Editing an antibody Fv against a NIPSNAP family protein

The target, a NIPSNAP family protein from Gordonia jinghuaiqii: MIFEIRDYVAVPGKLPALISLFNEVSKPLMGKHELELVTAGMTCIGEDAFNGISYTIRFADLGDLDAKWSAFLSDPVWVTELAARTADGPIVGKMTRRVFDETPFGTIA

The starting antibody Fv: VH: QVQLQQSGPELVRPGVSVKISCKGSGYTFTSKNMHWVKQSHAESLEWIGVINPYYGQTNYNQKFKDKATMTVDISSSTAYLELARLTSEDSAIYYCARSLTKGKVFDYWGQGTLVTVSS VL: DIVMTQTPKFLLVSAGDKVTITCKASQSIYDFATWYQQKPGQSPKLLIYYADKRYAGVPDRFTGSGYGTDFTFTISTVQAEDLAVYFCQQSRGDTPTFGGGTKVEIK

The two are predicted to dock like this:
Amino acid sequence: MIFEIRDYVAVPGKLPALISLFNEVSKPLMGKHELELVTAGMTCIGEDAFNGISYTIRFADLGDLDAKWSAFLSDPVWVTELAARTADGPIVGKMTRRVFDETPFGTIA
Amino acid sequence: QVQLQQSGPELVRPGVSVKISCKGSGYTFTSKNMHWVKQSHAESLEWIGVINPYYGQTNYNQKFKDKATMTVDISSSTAYLELARLTSEDSAIYYCARSLTKGKVFDYWGQGTLVTVSS
Amino acid sequence: DIVMTQTPKFLLVSAGDKVTITCKASQSIYDFATWYQQKPGQSPKLLIYYADKRYAGVPDRFTGSGYGTDFTFTISTVQAEDLAVYFCQQSRGDTPTFGGGTKVEIK
Repeated sequence: MIFEIRDYVAVPGKLPALISLFNEVSKPLMGKHELELVTAGMTCIGEDAFNGISYTIRFADLGDLDAKWSAFLSDPVWVTELAARTADGPIVGKMTRRVFDETPFGTIA
Repeated sequence: QVQLQQSGPELVRPGVSVKISCKGSGYTFTSKNMHWVKQSHAESLEWIGVINPYYGQTNYNQKFKDKATMTVDISSSTAYLELARLTSEDSAIYYCARSLTKGKVFDYWGQGTLVTVSS
Repeated sequence: DIVMTQTPKFLLVSAGDKVTITCKASQSIYDFATWYQQKPGQSPKLLIYYADKRYAGVPDRFTGSGYGTDFTFTISTVQAEDLAVYFCQQSRGDTPTFGGGTKVEIK
């Protein structure tokens, strides 16, 4: 099993739009395309506090990650809603991603 | 062959609680979320909530948050719905349902458990 | 919560007739509409999901369509065994909600 953490920093003033995009479009599509959302949160302490979100998705392996993101990104709902919501400019200022392998640690109970 | 087998009918007095079971078979129980749905009459279906049997995480319809408690026993592949402080408005058929995807599309349903709250 | 308004409430039809049932969502649910069949004394069965996708084993006389707020479910040539209550459901929101149901009876 692997985990992908995605960290997003909103364009100044656009955090509500980023949260709306995630809640209204990304979450339902993650369900549809089997992207297993493990956690989601807004940055409360640290760099970019109250201007960023982070979420974690679990995958079987990198092939699974690629297949599921490809299906998500090609969904007409995603293409259409992203275009509409970014018509007046970008929402995301910065995005970073990291992929973790849980195997060296076993089950953390 | 996927099967969801629910516990039998319950006839109870107002003010008590009831615990309904749903045993899943024919699939990996922890791989799919389990949902509960109330049917008060032929035309009234209401989603109660969902439990992730792998993580134990729950999410409830706000309407049922103080009424319903969902749990699982992984070792027996069984989900439970407990209904507290029953009134006549809780008389209904209660279904467990498995989601087809990580979305909320229900491909297999239990046979239903009739709960009757008599005065 | 997203409200699903389902019409009609009741249909009395003859075998071979076309049945059309509609659901209107109170806000866009994109293509996140699902249709279930509940025969007398049975639990619901999945027929259509994501507006137009037929579940495995469902006869091709059952179809769905729509996007946004307006959704249609059709039985092209109704058969005696199609006597049931039909429900729409939205799955876009965190709380899935159901339409009020349509009872289909065969003369």

The site included a helical stretch from target Glu24 to Lys32, a loop from Glu34 to Leu37, the strand residues Val38 and Arg58, and the helical residues Val77, Glu81 and Arg85. The antibody's heavy chain lay against the loop and strands, and its light chain against the helices, with residues numbered sequentially along each chain. All structures and outcomes here are computed predictions, unverified by measurement. Each variant was compared with the working design, meaning the best one so far.

1. The first variant had tryptophan in place of light-chain Phe32, which rested on target Pro28, Leu29 and Lys32, and histidine in place of light-chain Tyr50, which lay against Lys32. It was predicted to bind far worse and was dropped. The model could not place it reliably, but the larger indole or the smaller, more polar imidazole may have fitted this helix poorly.

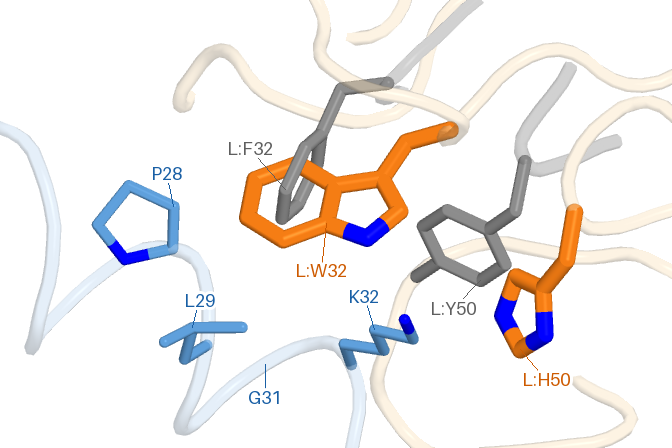
Tryptophan in place of light-chain Phe32 and histidine in place of Tyr50 near target Pro28, Leu29 and Lys32, with old side chains gray, new ones orange and target residues blue. Here and below, any dashes link polar atoms that lie close in one sampled model; only those that persist from model to model count as bonds in the text.

2. Arginine went in place of both heavy-chain Tyr54, which touched target Arg58, and heavy-chain Lys102, which lay along target Gly31, Glu34 and Glu36. The predicted verdict was favorable, and this became the working design. Arg102 kept a backbone hydrogen bond to Gly31, lost one to Glu34 and gained a salt bridge to Glu36. That bridge may have outweighed any repulsion between Arg54 and target Arg58.

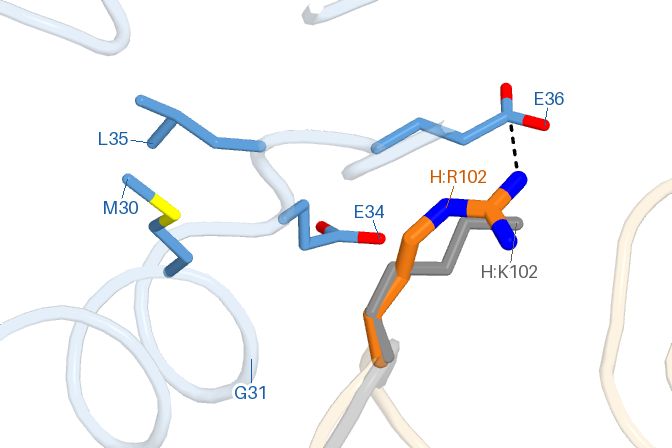
Arginine in place of heavy-chain Lys102, with target Gly31, Glu34 and Glu36.

3. Asparagine replaced heavy-chain Leu100, which grazed target Glu34, and tryptophan replaced heavy-chain Arg102, the partner of Glu36. The modelled complex was likely looser, so neither edit was kept. Asn100 hydrogen-bonded to Glu34 and Trp102 to the target Leu37 backbone, but the salt bridge vanished, as did the bonds from heavy-chain residues 101 to 103 to target Gly31. The new contacts apparently did not repay those losses.

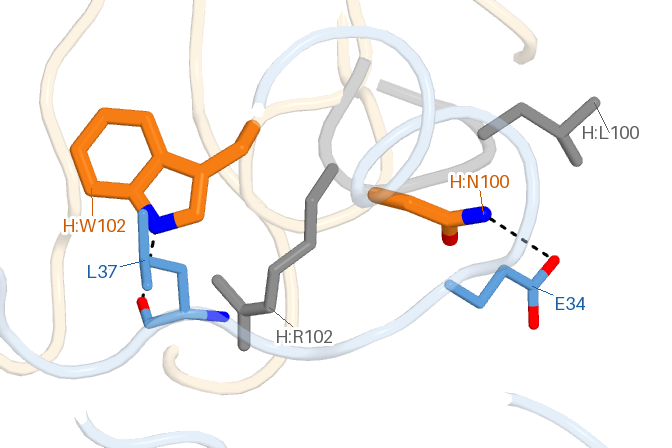
Tryptophan in place of heavy-chain Arg102 and asparagine in place of Leu100 near target Glu34 and Leu37, with the old binder laid onto the new pose.

4. Threonine took the place of heavy-chain Arg54, beside target Arg58, and glycine that of heavy-chain Arg102, along target Glu34 and Glu36. Predicted binding was weaker, and the working design stood. Thr54 made no lasting contact, while Gly102 held only the backbone bond to target Gly31, suggesting that the backbone alone was not enough.

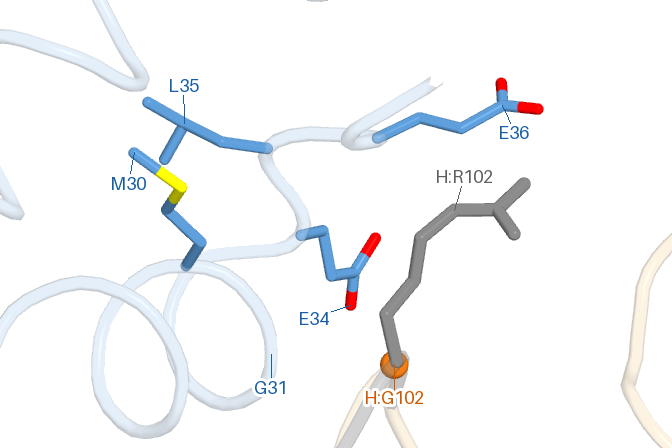
Glycine in place of heavy-chain Arg102, with target Gly31, Glu34 and Glu36.

5. Light-chain Tyr30, which hydrogen-bonded to the target Glu24 backbone and leaned on Val77 and Glu81, became serine, and light-chain Arg92, against target Pro28, became proline. The model estimated greatly diminished binding, and the variant was discarded. No reliable structure emerged; serine probably could not span tyrosine's contacts, and proline may have distorted its loop.

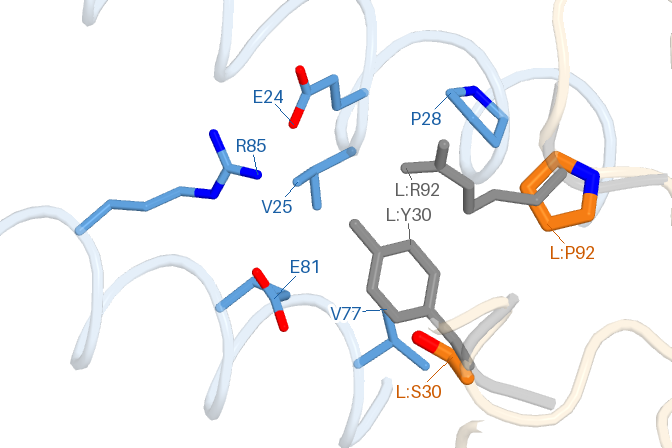
Serine in place of light-chain Tyr30 and proline in place of Arg92, laid onto the earlier pose near target Glu24, Pro28, Val77 and Glu81.

6. Phenylalanine went in place of heavy-chain Arg54, next to target Arg58, and lysine in place of heavy-chain Arg102, paired with target Glu36. Binding was expected to decrease, so both arginines stayed. Phe54 touched Arg58 without a charge conflict, but Lys102 formed no salt bridge. Positive charge alone seemed insufficient at 102, perhaps because arginine reaches farther.

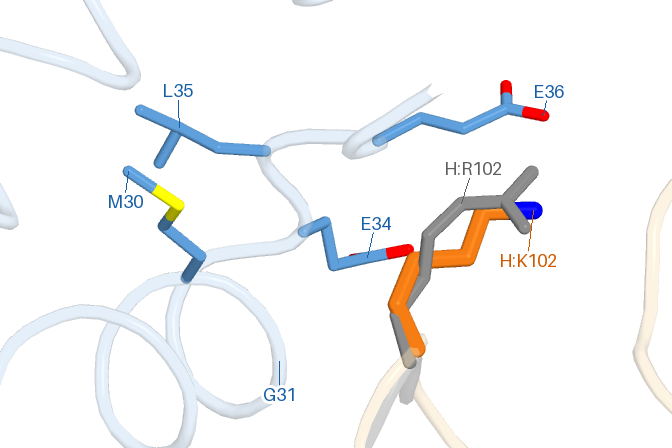
Lysine in place of heavy-chain Arg102, with target Gly31, Glu34 and Glu36.

7. Proline replaced light-chain Tyr30, which spanned target Glu24, Val77 and Glu81, and histidine replaced light-chain Phe32, on target Pro28, Leu29 and Lys32. These edits made predicted binding much worse and were left behind. The binding position was uncertain, but proline lacks tyrosine's hydroxyl, and histidine may be too polar for the Pro28 and Leu29 surface.

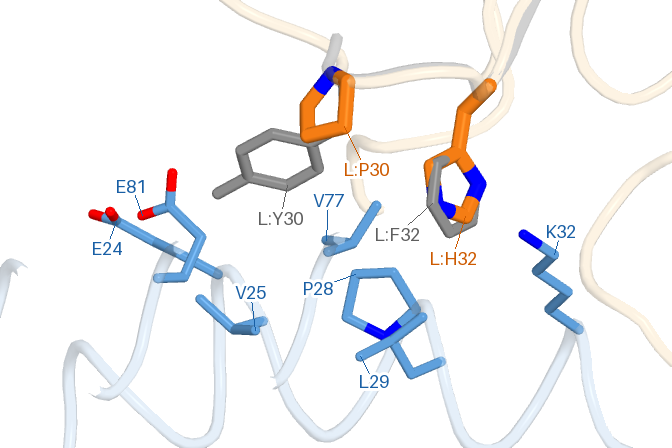
Proline in place of light-chain Tyr30 and histidine in place of Phe32, laid onto the earlier pose near target Glu24, Pro28, Leu29 and Val77.

8. Leucine went in place of heavy-chain Arg54, against target Arg58, and tyrosine in place of light-chain Phe32, against target Pro28, Leu29 and Lys32. The computed verdict was strongly unfavorable, and the working design remained. Leu54 lost steady contact, and Tyr32 kept only Pro28. Light-chain Tyr30 traded its bond to target Glu24 for one to Glu81, and light-chain Asp94 lost its salt bridge to target Lys27. The added hydroxyl may have shifted the light chain.

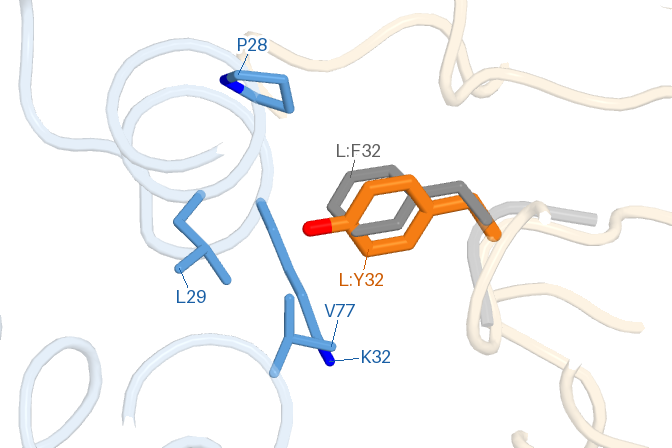
Tyrosine in place of light-chain Phe32, with target Pro28, Leu29 and Lys32.

9. Arginine replaced heavy-chain Gln57, which brushed target Val38, and lysine replaced light-chain Arg92, which rested on target Pro28. The predicted complex was likely tighter, and both edits joined the working design. Arg57 hydrogen-bonded to the target backbone at Leu37 and Val38, while Lys92 formed a salt bridge with target Glu24. Either new polar link, or both, could explain the gain.

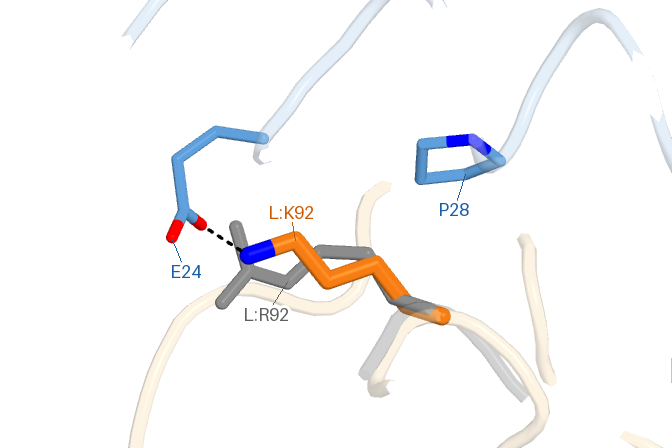
Lysine in place of light-chain Arg92, with target Glu24 and Pro28.

10. Glutamine took the place of light-chain Tyr50, against target Lys32, and tyrosine that of light-chain Asp94, paired with target Lys27. Modelled binding was far weaker, and the variant was set aside. It had no dependable placement, but losing both a ring beside one lysine and a charge opposite another was plausibly costly.

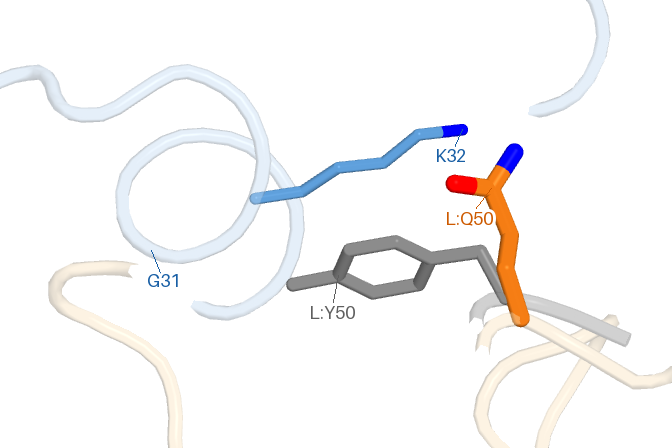
Glutamine in place of light-chain Tyr50, with target Gly31 and Lys32.

11. Light-chain Tyr30, touching target Glu24, Val77 and Glu81, became arginine, and light-chain Phe32, touching target Pro28, Leu29 and Lys32, became isoleucine. The model estimated a steep fall in binding, so neither was retained. The complex could not be modelled with confidence. Arginine might seem suited to the glutamates and isoleucine to the nonpolar patch, but flat rings perhaps fitted better.

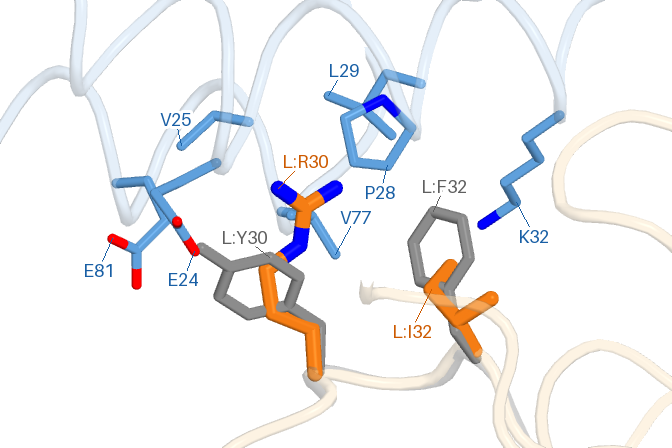
Arginine in place of light-chain Tyr30 and isoleucine in place of Phe32, laid onto the earlier pose near target Glu24, Pro28, Leu29 and Glu81.

12. Asparagine replaced heavy-chain Thr101, which bonded to the target Gly31 backbone and touched Glu34, and leucine replaced heavy-chain Val105, which had no regular target contact. Binding was expected to increase, and this became the working design. Asn101 bonded instead to the target Lys32 backbone and lay against both Lys32 and Glu34, possibly a closer fit. Light-chain Asp31 also no longer sat near the like charge of target Asp75. Leu105 stayed out of contact, so any contribution from it was presumably indirect.

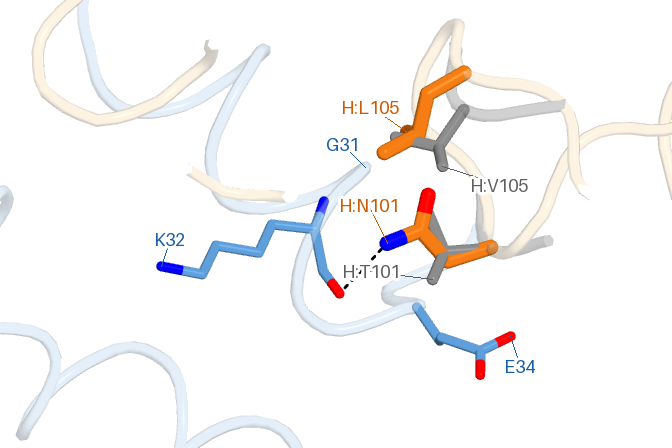
Asparagine in place of heavy-chain Thr101 and leucine in place of Val105, with target Gly31, Lys32 and Glu34.

13. Threonine went back in place of heavy-chain Asn101, bonded to target Lys32, and lysine in place of heavy-chain Arg102, paired with target Glu36. This variant was predicted to bind worse and was not adopted. Thr101 returned to target Gly31, and Lys102 regained its backbone bond to target Glu34 but again made no salt bridge, consistent with a preference for arginine.

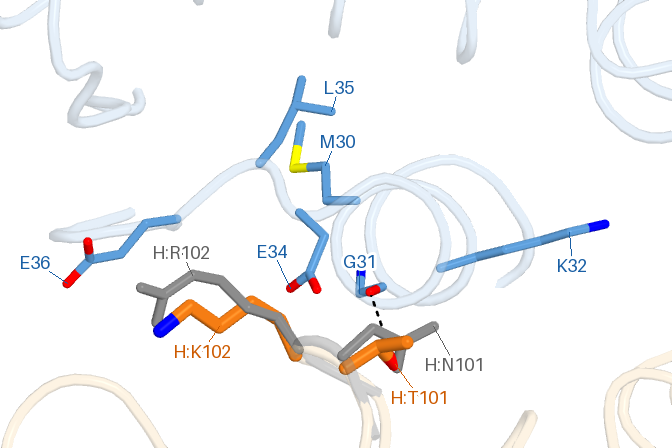
Lysine in place of heavy-chain Arg102 and threonine in place of Asn101, with target Gly31, Lys32, Glu34 and Glu36.

14. Aspartate replaced light-chain Tyr30, between target Glu24 and Glu81, and isoleucine replaced light-chain Tyr50, on target Lys32. The predicted verdict was heavily unfavorable, leaving the working design unchanged. The model settled on no clear arrangement. Two rings were gone, and the nearby glutamates may also have repelled aspartate.

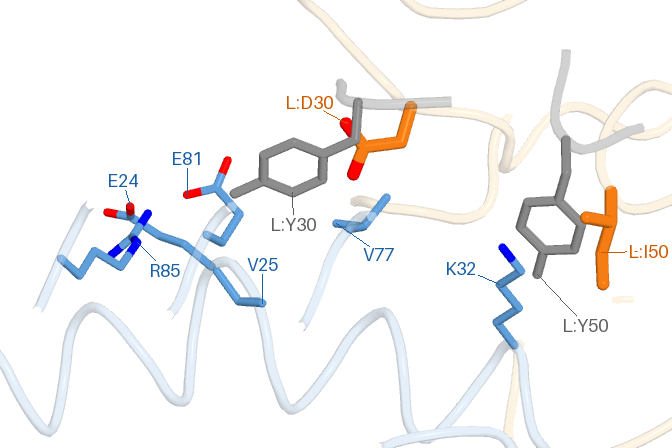
Aspartate in place of light-chain Tyr30 and isoleucine in place of Tyr50, with target Glu24, Lys32, Val77 and Glu81.

15. Serine went in place of heavy-chain Arg102, along target Gly31, Glu34 and Glu36, and aspartate in place of light-chain Tyr50, against target Lys32. The modelled complex was likely much looser, and the edits were dropped. Asp50 did form a salt bridge with Lys32, but Ser102 only skimmed the target, and light-chain Tyr30 lost its bond to target Glu24. One new charge pair apparently could not compensate.

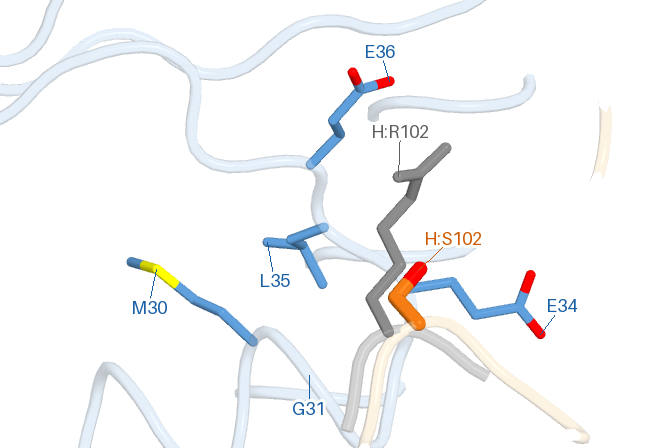
Serine in place of heavy-chain Arg102, with target Met30, Gly31 and Glu34.

16. Lysine replaced light-chain Tyr30, which contacted target Glu24, Val77 and Glu81, and valine replaced light-chain Asp31, which formed a salt bridge with target Lys32. Predicted binding was much weaker, so the working design was kept. No trustworthy structure resulted, but valine cannot pair with Lys32, and a flexible lysine probably substituted poorly for the ring.

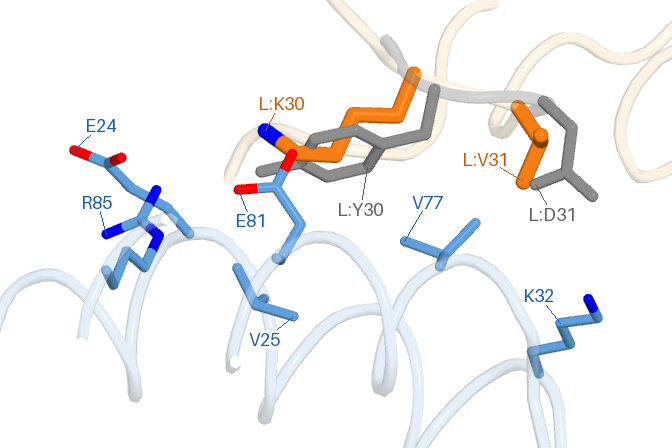
Lysine in place of light-chain Tyr30 and valine in place of Asp31, with target Glu24, Lys32, Val77 and Glu81.

17. Phenylalanine took the place of both heavy-chain Tyr55, by then resting on target Val38, and light-chain Asp31, the partner of target Lys32. The model estimated sharply diminished binding, and the variant was discarded. Its placement was unreliable. Losing the charge pair was a plausible cause, though the missing Tyr55 hydroxyl may also have mattered.

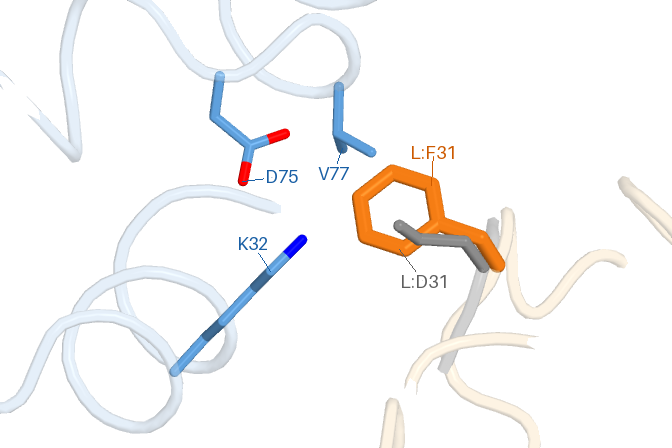
Phenylalanine in place of light-chain Asp31, laid onto the earlier pose near target Lys32, Asp75 and Val77.

Variant 12 was the best overall, with a confidently modelled interface and far better predicted binding than the start. It carried heavy-chain Arg54, Arg57, Asn101, Arg102 and Leu105, and light-chain Lys92.

Its sequence: VH: QVQLQQSGPELVRPGVSVKISCKGSGYTFTSKNMHWVKQSHAESLEWIGVINPRYGRTNYNQKFKDKATMTVDISSSTAYLELARLTSEDSAIYYCARSLNRGKLFDYWGQGTLVTVSS VL: DIVMTQTPKFLLVSAGDKVTITCKASQSIYDFATWYQQKPGQSPKLLIYYADKRYAGVPDRFTGSGYGTDFTFTISTVQAEDLAVYFCQQSKGDTPTFGGGTKVEIK

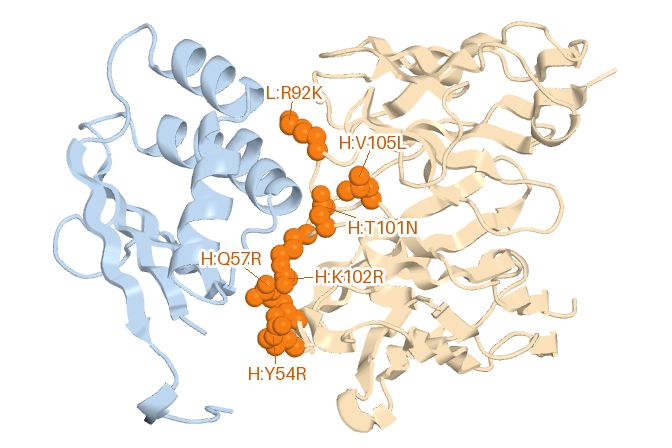
The whole final complex, with the target pale blue, the binder pale orange and side chains that differ from the start as orange spheres.

Because the edits came in pairs, individual preferences remained inferences. Facing the target's acidic loop, the predictions favored positive heavy-chain residues: in the final model, Arg102 and Arg54 both paired with target Glu36, and heavy-chain Lys32 with target Glu34. They also favored hydrogen bonds to the target backbone, from heavy-chain Arg57 to Leu37 and Val38, from Asn101 to Lys32, and from the backbone of Arg102 and Gly103 to Gly31.

Against the helices, the predictions favored the original light-chain rings: Tyr30 across target Glu24, Val77 and Glu81, Phe32 on Pro28 and Leu29, and Tyr50 on Lys32. Around them, they favored opposite charges, with light-chain Asp31, Asp94 and Lys92 meeting target Lys32, Lys27 and Glu24, respectively. They argued against replacing those rings, even with other aromatics, removing either aspartate, or exchanging heavy-chain Arg102 for lysine, tryptophan or a small residue.